# Substitutions in a minibinder against a DUF3168 protein

The target is a DUF3168 domain-containing protein from Andreprevotia chitinilytica.

Target sequence: MNRLTELVAMLQAVVGEHVYPEVAPEGTPTPYATWQVISEVPENRLAGGACAWTFRIQVNVWAERFAEARSFADALVNVLPVAWCVSMRSSDRDEETTLYRQVLVLMTLDV

Starting binder: SIYEAYLELYASQNALPEALRIFENAETAYERRIKRLEENPDEYEDEEDYEIAYEATARSLRFVKEMIKLLKEAMAAQ

Computed backbone of the complex, before any changes:
């Protein structure tokens, strides 16, 4: 299983069926999650050889209540395997939809 | 259904056992979390926030249990 499929499975385990790359369809009921690769950085640890890649992935968890979104974000952190780490968390609220968002930036070395 | 689409994804990558392990680990984590919430109701300053967190966790646990059932059935059918 590749890392992105593993991420999808972990997000489904947290929010349920509504997990989408980058943008959720209009009208998607909350809770839902989206994810996007925001950078891929080569980690050259071998002189002139193959390198591993560091993937930075933004995850957004959306819910109607702040406490609900926070609970899903906490759950994701709690189930992450050792190969994944959280590099940043933040929260905001979309003024148009009034939905609360938890943002997590995840990192993994593998492809 | 959306369940079938995900089962087909996991099956197409020969990943049914790995997906099952992910969902089983999540089940364990959510059962522990519900127990922790029930044992520490004062942890939340606002009782509404406690109820929201509990319901969110319970909803996730129900979905995870259904996915585990479906993944096991798919594996048995191979």
């Amino acid at each position: 299983m590749n890392r992105l499929t593993e991420l999808v499975a972990m997000l489904q385990a947290v929010v349920g069926e509504h997990v989408y790359p980058e943008v959720a369809p209009e009208g998607t009921p909350t809770p839902y999650a989206t994810w996007q690769v925001i950078s891929e950085v080569p980690e050259n640890r071998l002189a002139g050889g193959a390198c591993a890649w560091t993937f930075r992935i933004q995850v957004n968890v959306w819910a109607e209540r702040f406490a609900e979104a926070r609970s899903f974000a906490d759950a994701l952190v709690n189930v992450l395997p050792v190969a994944w780490c959280v590099s940043m968390r933040s929260s905001d609220r979309d003024e148009e939809t009034t939905l609360y968002r938890q943002v997590l930036v995840l990192m993994t070395l593998d492809v | 259904s959306i369940y079938e689409a995900y089962l087909e994804l996991y099956a197409s990558q020969n990943a049914l056992p790995e997906a099952l392990r992910i969902f089983e680990n999540a089940e364990t984590a959510y059962e522990r979390r519900i127990k922790r919430l029930e044992e520490n109701p004062d942890e939340y300053e606002d009782e509404e926030d406690y109820e929201i967190a509990y319901e969110a966790t319970a909803r996730s646990l129900r979905f995870v249990k259904e996915m585990i059932k479906l993944l096991k059935e798919a594996m048995a059918a191979q």

All structures and effects here are computed predictions of the binding interface, not measurements.

## Step 1: Y10D and A56R

The binder's Tyr10, in helix 1, rests on target Thr5 and Ala9 and hydrogen-bonds to Gln12. Its Ala56, in helix 3, sits against target Phe72.

Y10D and A56R render the binder far less potent in the prediction, with no reliable bound arrangement. Aspartate probably cannot replace the ring's broad surface, and arginine may crowd Phe72. Either could be responsible, and the starting design remains the parent sequence.

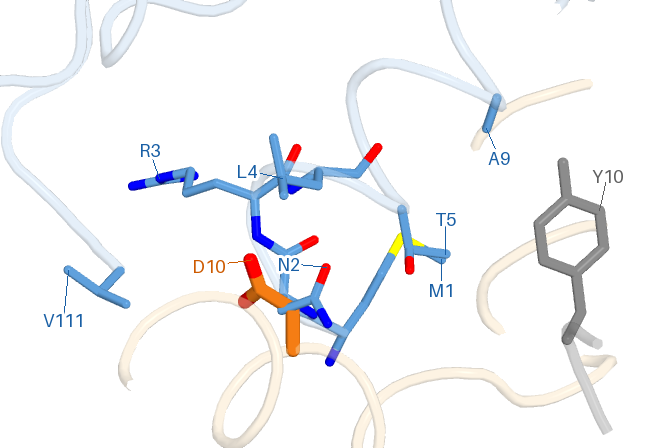
Y10D overlaid on the parent's pose near target Thr5 and Ala9, with the old side chain gray, the new one orange and target residues blue. Throughout, dashed lines are the polar contacts of just the one model drawn; some don't hold up in repeat predictions, and the text doesn't count them.

## Step 2: E18L and A26G

In helix 2, binder Glu18 touches target Met1 and hydrogen-bonds to its backbone, while binder Ala26 only grazes Ala13 and Val79.

With E18L and A26G in place, predicted binding falls, and the binder's placement becomes uncertain. Leucine has no polar tip to offer the end of the target chain, and glycine may loosen the helix. Neither is kept.

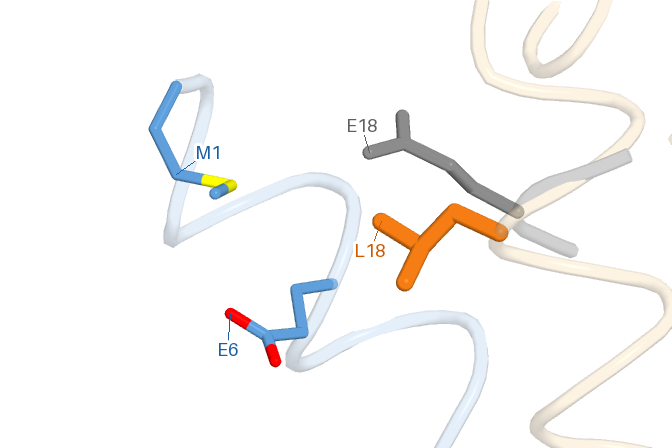
E18L beside target Met1 and Glu6.

## Step 3: Q13S and Y30V

Binder Gln13 lies against target Thr5 and hydrogen-bonds to it. Binder Tyr30 covers target Ala13 and Ala75, with a hydrogen bond to the Ala13 backbone.

With Q13S and Y30V, the binder is expected to bind less tightly, so both are dropped. There is no dependable complex to inspect, but both side chains shrink: serine may fall short of Thr5, and valine may leave the nonpolar patch uncovered.

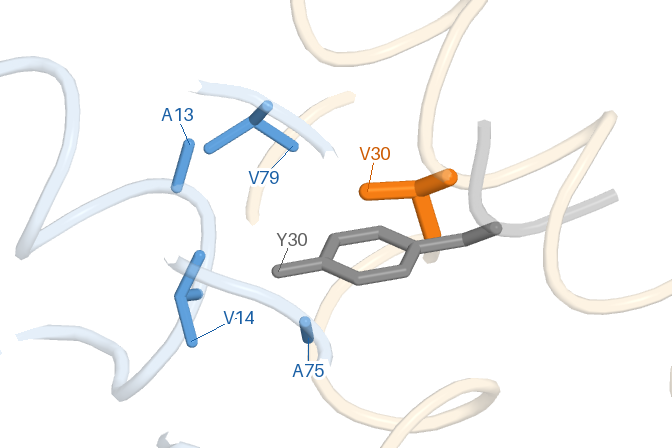
Y30V with target Ala13, Val14, Ala75 and Val79.

## Step 4: Q13S and S60A

The same substitution at binder Gln13, the partner of target Thr5, now comes with one at binder Ser60, which hydrogen-bonds to the backbone of target Val14.

When Q13S and S60A are introduced into the parent sequence, modelled binding declines and the docking is unclear. Alanine lacks serine's hydroxyl, which may matter, although Q13S could explain both this result and the previous one. The parent sequence stays.

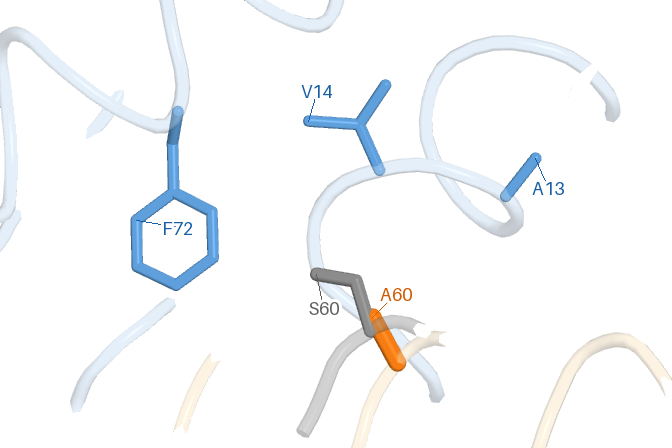
S60A near target Ala13, Val14 and Phe72.

## Step 5: E18P and I22H

Binder Glu18 engages target Met1. One turn along, binder Ile22 nestles among target Met1, Glu6, Ala9 and Met10.

Under this variant, interaction with the target is predicted to be strongly disfavoured, and no trustworthy binding mode emerges. Proline can disrupt a helix, and histidine brings a polar ring into a mostly greasy site, so both are plausible causes. They are discarded.

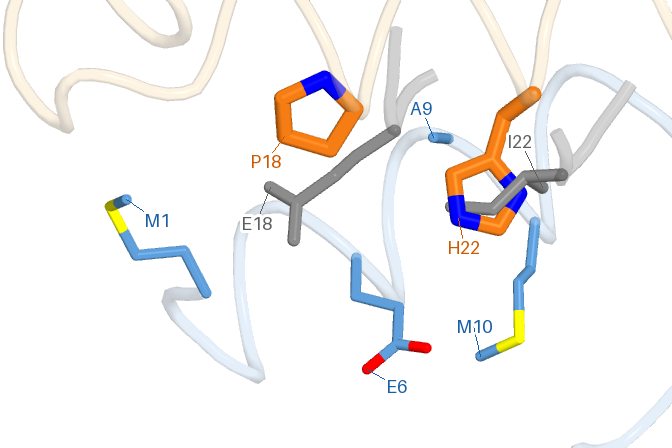
E18P and I22H with target Met1, Glu6, Ala9 and Met10.

## Step 6: F23I and R59L

Binder Phe23 lies over target Gln12 and Ala13, and binder Arg59 forms a salt bridge with target Glu68.

F23I and R59L make the binder a less potent one in the model, with its position unresolved. Isoleucine may fit the target helix less well than a flat ring, and leucine cannot make arginine's polar interactions. Neither carries forward.

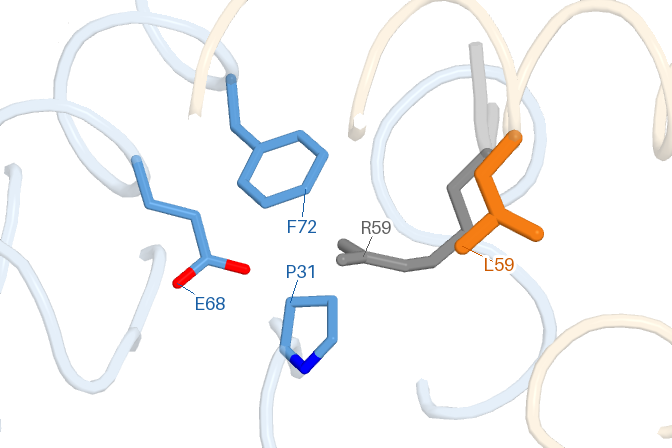
R59L superimposed on the parent's pose, with target Pro31, Glu68 and Phe72.

## Step 7: Y3Q and A26E

Both binder residues make only glancing contact: Tyr3 with target Glu17, and Ala26 with target Ala13 and Val79.

With Y3Q and A26E in place, computed binding falls sharply, and the pair is dropped. The model cannot settle on a complex, and such faint original contacts explain little. Possibly glutamate forces bulk and charge into a tight nonpolar gap.

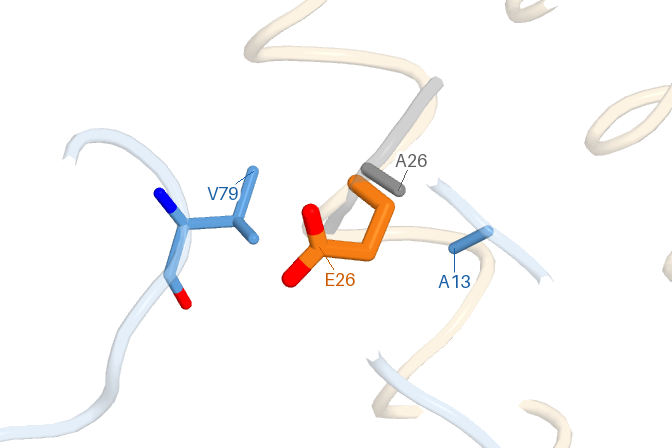
A26E laid onto the parent's pose beside target Ala13 and Val79.

## Step 8: Y6W and F23H

Binder Tyr6 leans on target Gln12 and hydrogen-bonds to the Val19 backbone. Binder Phe23 meets target Gln12 and Ala13.

With Y6W and F23H, the binder is expected to bind about as tightly. Trp6 spreads over target Val8, Gln12, Glu17 and Val19 and hydrogen-bonds to the Glu17 backbone. His23 keeps the Ala13 contact and hydrogen-bonds to Gln12.

Elsewhere, binder Tyr30 gains a hydrogen bond to the target's Val14 backbone but loses packing against Ala13. Binder Tyr10 slips off Thr5, and Glu18 loses its hydrogen bond to Met1. Gains and losses seem to cancel, and the parent sequence is unchanged.

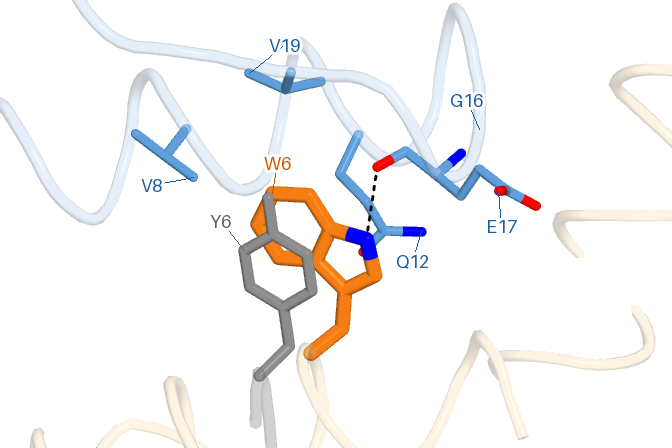
Y6W among target Val8, Gln12, Gly16, Glu17 and Val19.

## Step 9: Q13M and F23L

Binder Gln13 hydrogen-bonds to target Thr5, and binder Phe23 presses on target Gln12 and Ala13.

When Q13M and F23L enter the parent sequence, predicted binding declines steeply, leaving no credible docked structure. Methionine has roughly glutamine's reach but is a poor hydrogen-bond partner, and leucine lacks the flat face that may suit position 23. Both are set aside.

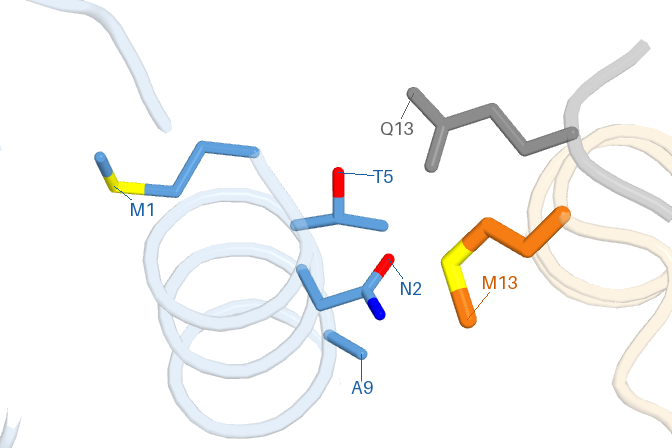
Q13M with target Met1, Asn2, Thr5 and Ala9.

## Step 10: I22L and F63Y

Binder Ile22 fills the site around target Met1, Glu6, Ala9 and Met10. Binder Phe63 lies along target Gln12, Gly16 and Glu17.

Under this variant, the modelled interaction is disfavoured and its geometry uncertain. Even a shifted branch or an added hydroxyl can upset a close fit, which may be what happens here. Neither is retained.

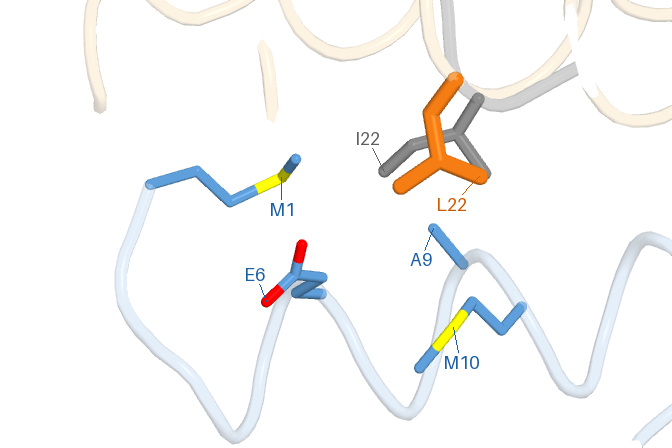
I22L among target Met1, Glu6, Ala9 and Met10.

## Step 11: F23L and R33K

Binder Phe23 covers target Gln12 and Ala13, while binder Arg33 hydrogen-bonds to both the side chain and backbone of target Ser71.

F23L and R33K render the binder far less potent by prediction, without a convincing complex. Lysine keeps the charge but lacks arginine's forked hydrogen-bonding group. Still, F23L also accompanies the large drop in step 9, making the lost ring the common suspect. The parent sequence stands.

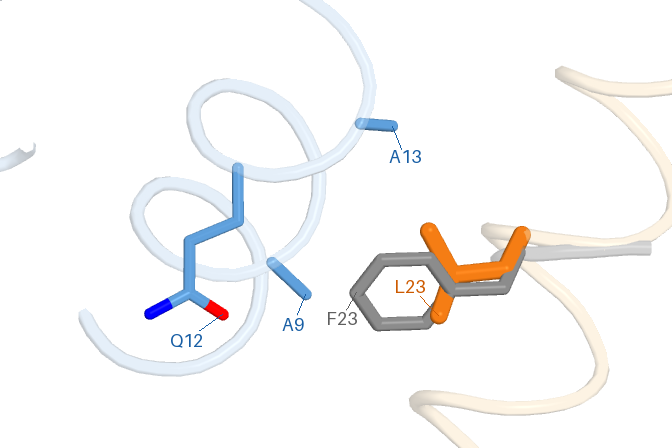
F23L next to target Ala9, Gln12 and Ala13.

## Step 12: Y3H and I52R

Binder Tyr3 just brushes target Glu17. Binder Ile52 is tucked against target Arg65, Ala67 and Glu68.

With Y3H and I52R in place, predicted binding falls, and the binder has no well-defined position. Arginine might pair with Glu68, but it also replaces compact packing with a positive charge near Arg65, a possible penalty. Both are dropped.

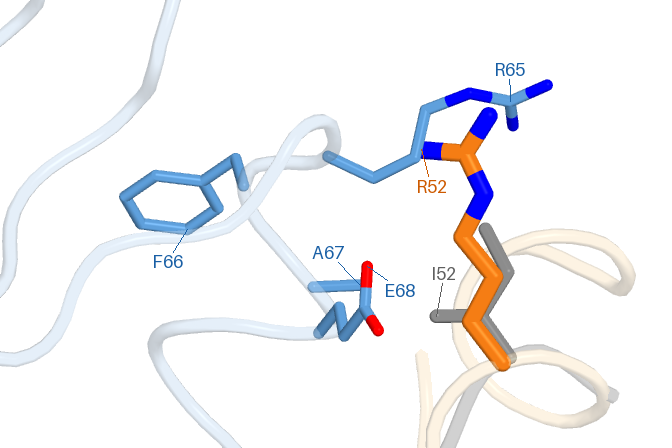
I52R overlaid on the parent's pose, with target Arg65, Phe66, Ala67 and Glu68.

## Step 13: Q13E and E18R

Binder Gln13 touches and hydrogen-bonds to target Thr5, and binder Glu18 does likewise with target Met1, through its backbone.

With Q13E and E18R, the binder is expected to bind much more tightly, and this variant becomes the parent sequence. Glu13 preserves both interactions with Thr5. Arg18 still lies against Met1, though it loses the hydrogen bond and approaches the like-charged target Arg3. Binder Tyr30 gains contact with target Val79.

These contacts do not readily explain so large a gain. Glutamate may accept a stronger hydrogen bond from Thr5, and removing the negative charge at position 18 may ease repulsion from target Glu6, but neither substitution is tested alone.

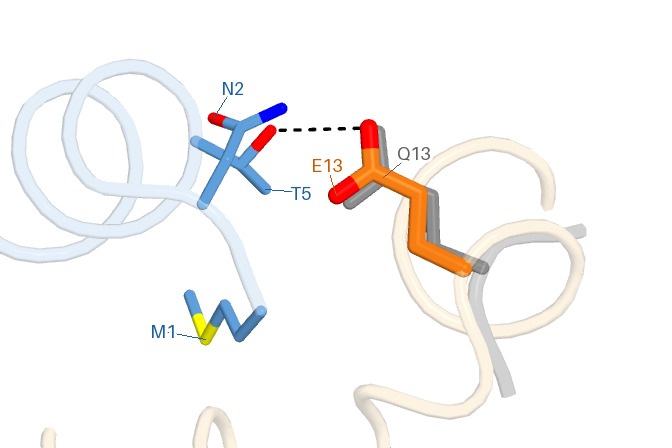
Q13E beside target Met1, Asn2 and Thr5.

## Step 14: F23Y and F63Y

In the new parent sequence, binder Phe23 touches target Ala9, Gln12 and Ala13, and binder Phe63 touches Gln12, Gly16 and Glu17.

When F23Y and F63Y are introduced, computed binding declines sharply. Tyr23 keeps only Ala13, and Tyr63 trades Glu17 for Ala13. Binder Arg18 gains a salt bridge with target Glu6, while binder Ile22 loses touch with that residue. The added hydroxyls probably displace closely fitted rings, so both phenylalanines stay.

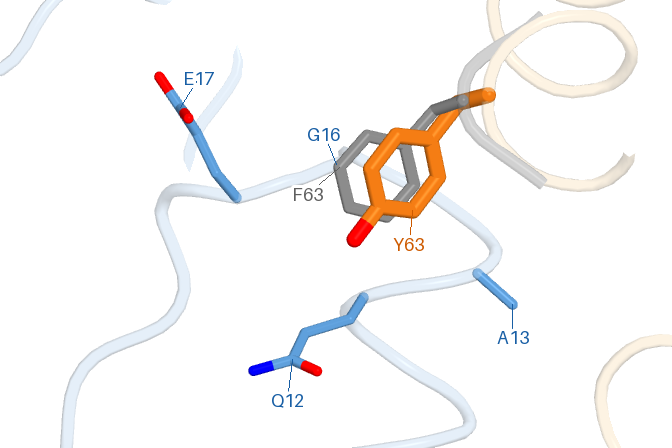
F63Y with target Gln12, Ala13, Gly16 and Glu17.

## Step 15: Y10R and F23V

Binder Tyr10 rests on target Thr5 and Ala9 and hydrogen-bonds to Gln12. Binder Phe23 spans target Ala9, Gln12 and Ala13.

Under this variant, interaction is predicted to be heavily disfavoured, with no reliable placement. Two rings disappear from the same target helix, and flexible arginine and small valine are likely poor replacements. Neither is kept.

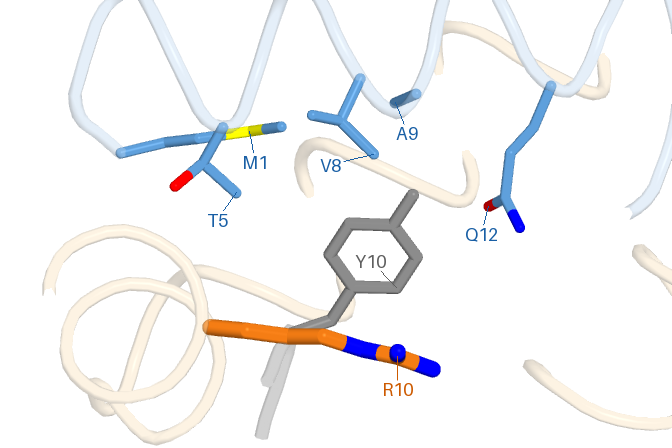
Y10R laid onto the parent's pose near target Thr5, Val8, Ala9 and Gln12.

## Step 16: Y10F and Y30F

Binder Tyr10 sits on target Thr5 and Ala9, hydrogen-bonding to Gln12. Binder Tyr30 covers target Ala13, Ala75 and Val79, hydrogen-bonding to the Ala13 backbone.

Y10F and Y30F render the binder more potent in the prediction, and both join the parent sequence. The hydroxyls' hydrogen bonds vanish, but both rings keep their packing. Phe30 also reaches target Val14, as does the packing of binder Ser60. Ring surface seems to matter more here than the hydroxyls, which may cost more to bury than they return, though the individual contributions are unknown.

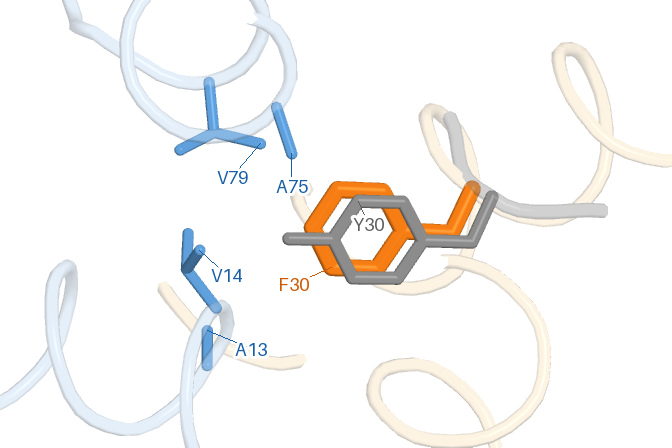
Y30F against target Ala13, Val14, Ala75 and Val79.

## Step 17: E13N and S60V

Binder Glu13 touches and hydrogen-bonds to target Thr5. Binder Ser60 sits against target Val14 and hydrogen-bonds to its backbone.

With E13N and S60V in place, modelled binding falls steeply, and both are discarded. Asn13 only skims target Met1, Asn2 and Thr5, while Val60 meets Val15 and Phe72 instead of Val14. Binder Phe30 shifts from target Ala13 and Val79 to Phe72, and Ile22 leaves Glu6. New contacts from binder Ala26 to Ala13 and Arg33 to Ser71 do not compensate. Asparagine is probably too short, and valine cannot supply serine's hydrogen bond.

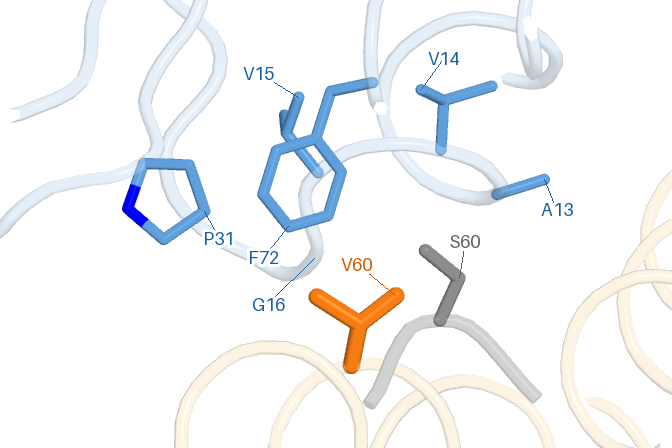
S60V near target Ala13, Val14, Val15 and Phe72.

## The resulting design

The best design is the one from step 16, carrying Y10F, Q13E, E18R and Y30F. It has a confidently modelled interface and is predicted to bind far better than the start.

Final binder: SIYEAYLELFASENALPRALRIFENAETAFERRIKRLEENPDEYEDEEDYEIAYEATARSLRFVKEMIKLLKEAMAAQ

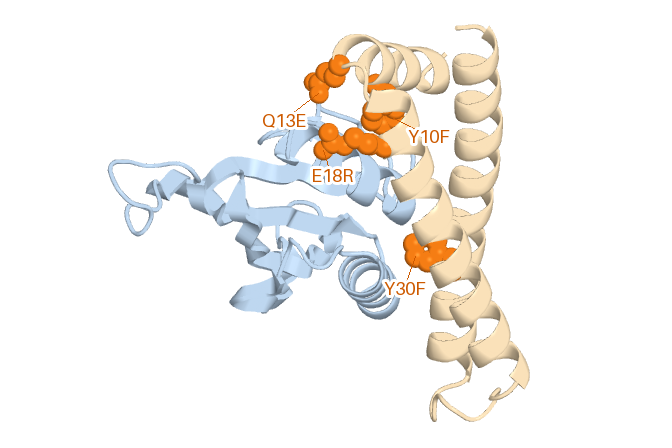
The final complex, with the target pale blue, the binder pale orange and the substituted side chains as orange spheres.

## What this target wants from a binder

Substitutions come in pairs throughout, so single-position preferences are inferences. The predictions favour nonpolar coverage of the target helix running through Thr5, Ala9, Gln12 and Ala13, and of nearby Ala75 and Val79. Binder Phe10, Ile22, Phe23, Phe30 and Phe63 supply it. Position 23 appears to need a compact ring: histidine is tolerated alongside Y6W, whereas every variant with tyrosine or an aliphatic residue there fares worse. Position 6 accommodates tyrosine or tryptophan.

The favoured polar residues are glutamate at binder position 13, long enough to hydrogen-bond to target Thr5, and serine at 60, bonding to the Val14 backbone. Arginine at 18, paired with Glu13, lies against target Met1.

In helix 3, the final model retains binder Ile52 against target Arg65, Ala67 and Glu68, Ala56 against Phe72, and a salt bridge from Glu48 to Arg65. Binder Arg59 now meets target Pro31 and the Val15 backbone rather than Glu68, and Arg33 no longer bonds to Ser71, so those starting interactions look dispensable.

The predictions argue against charges at binder positions 10, 26, 52 and 56, proline or glycine in helix 2, shorter side chains at 13, and hydroxyls added to the closely packed phenylalanines.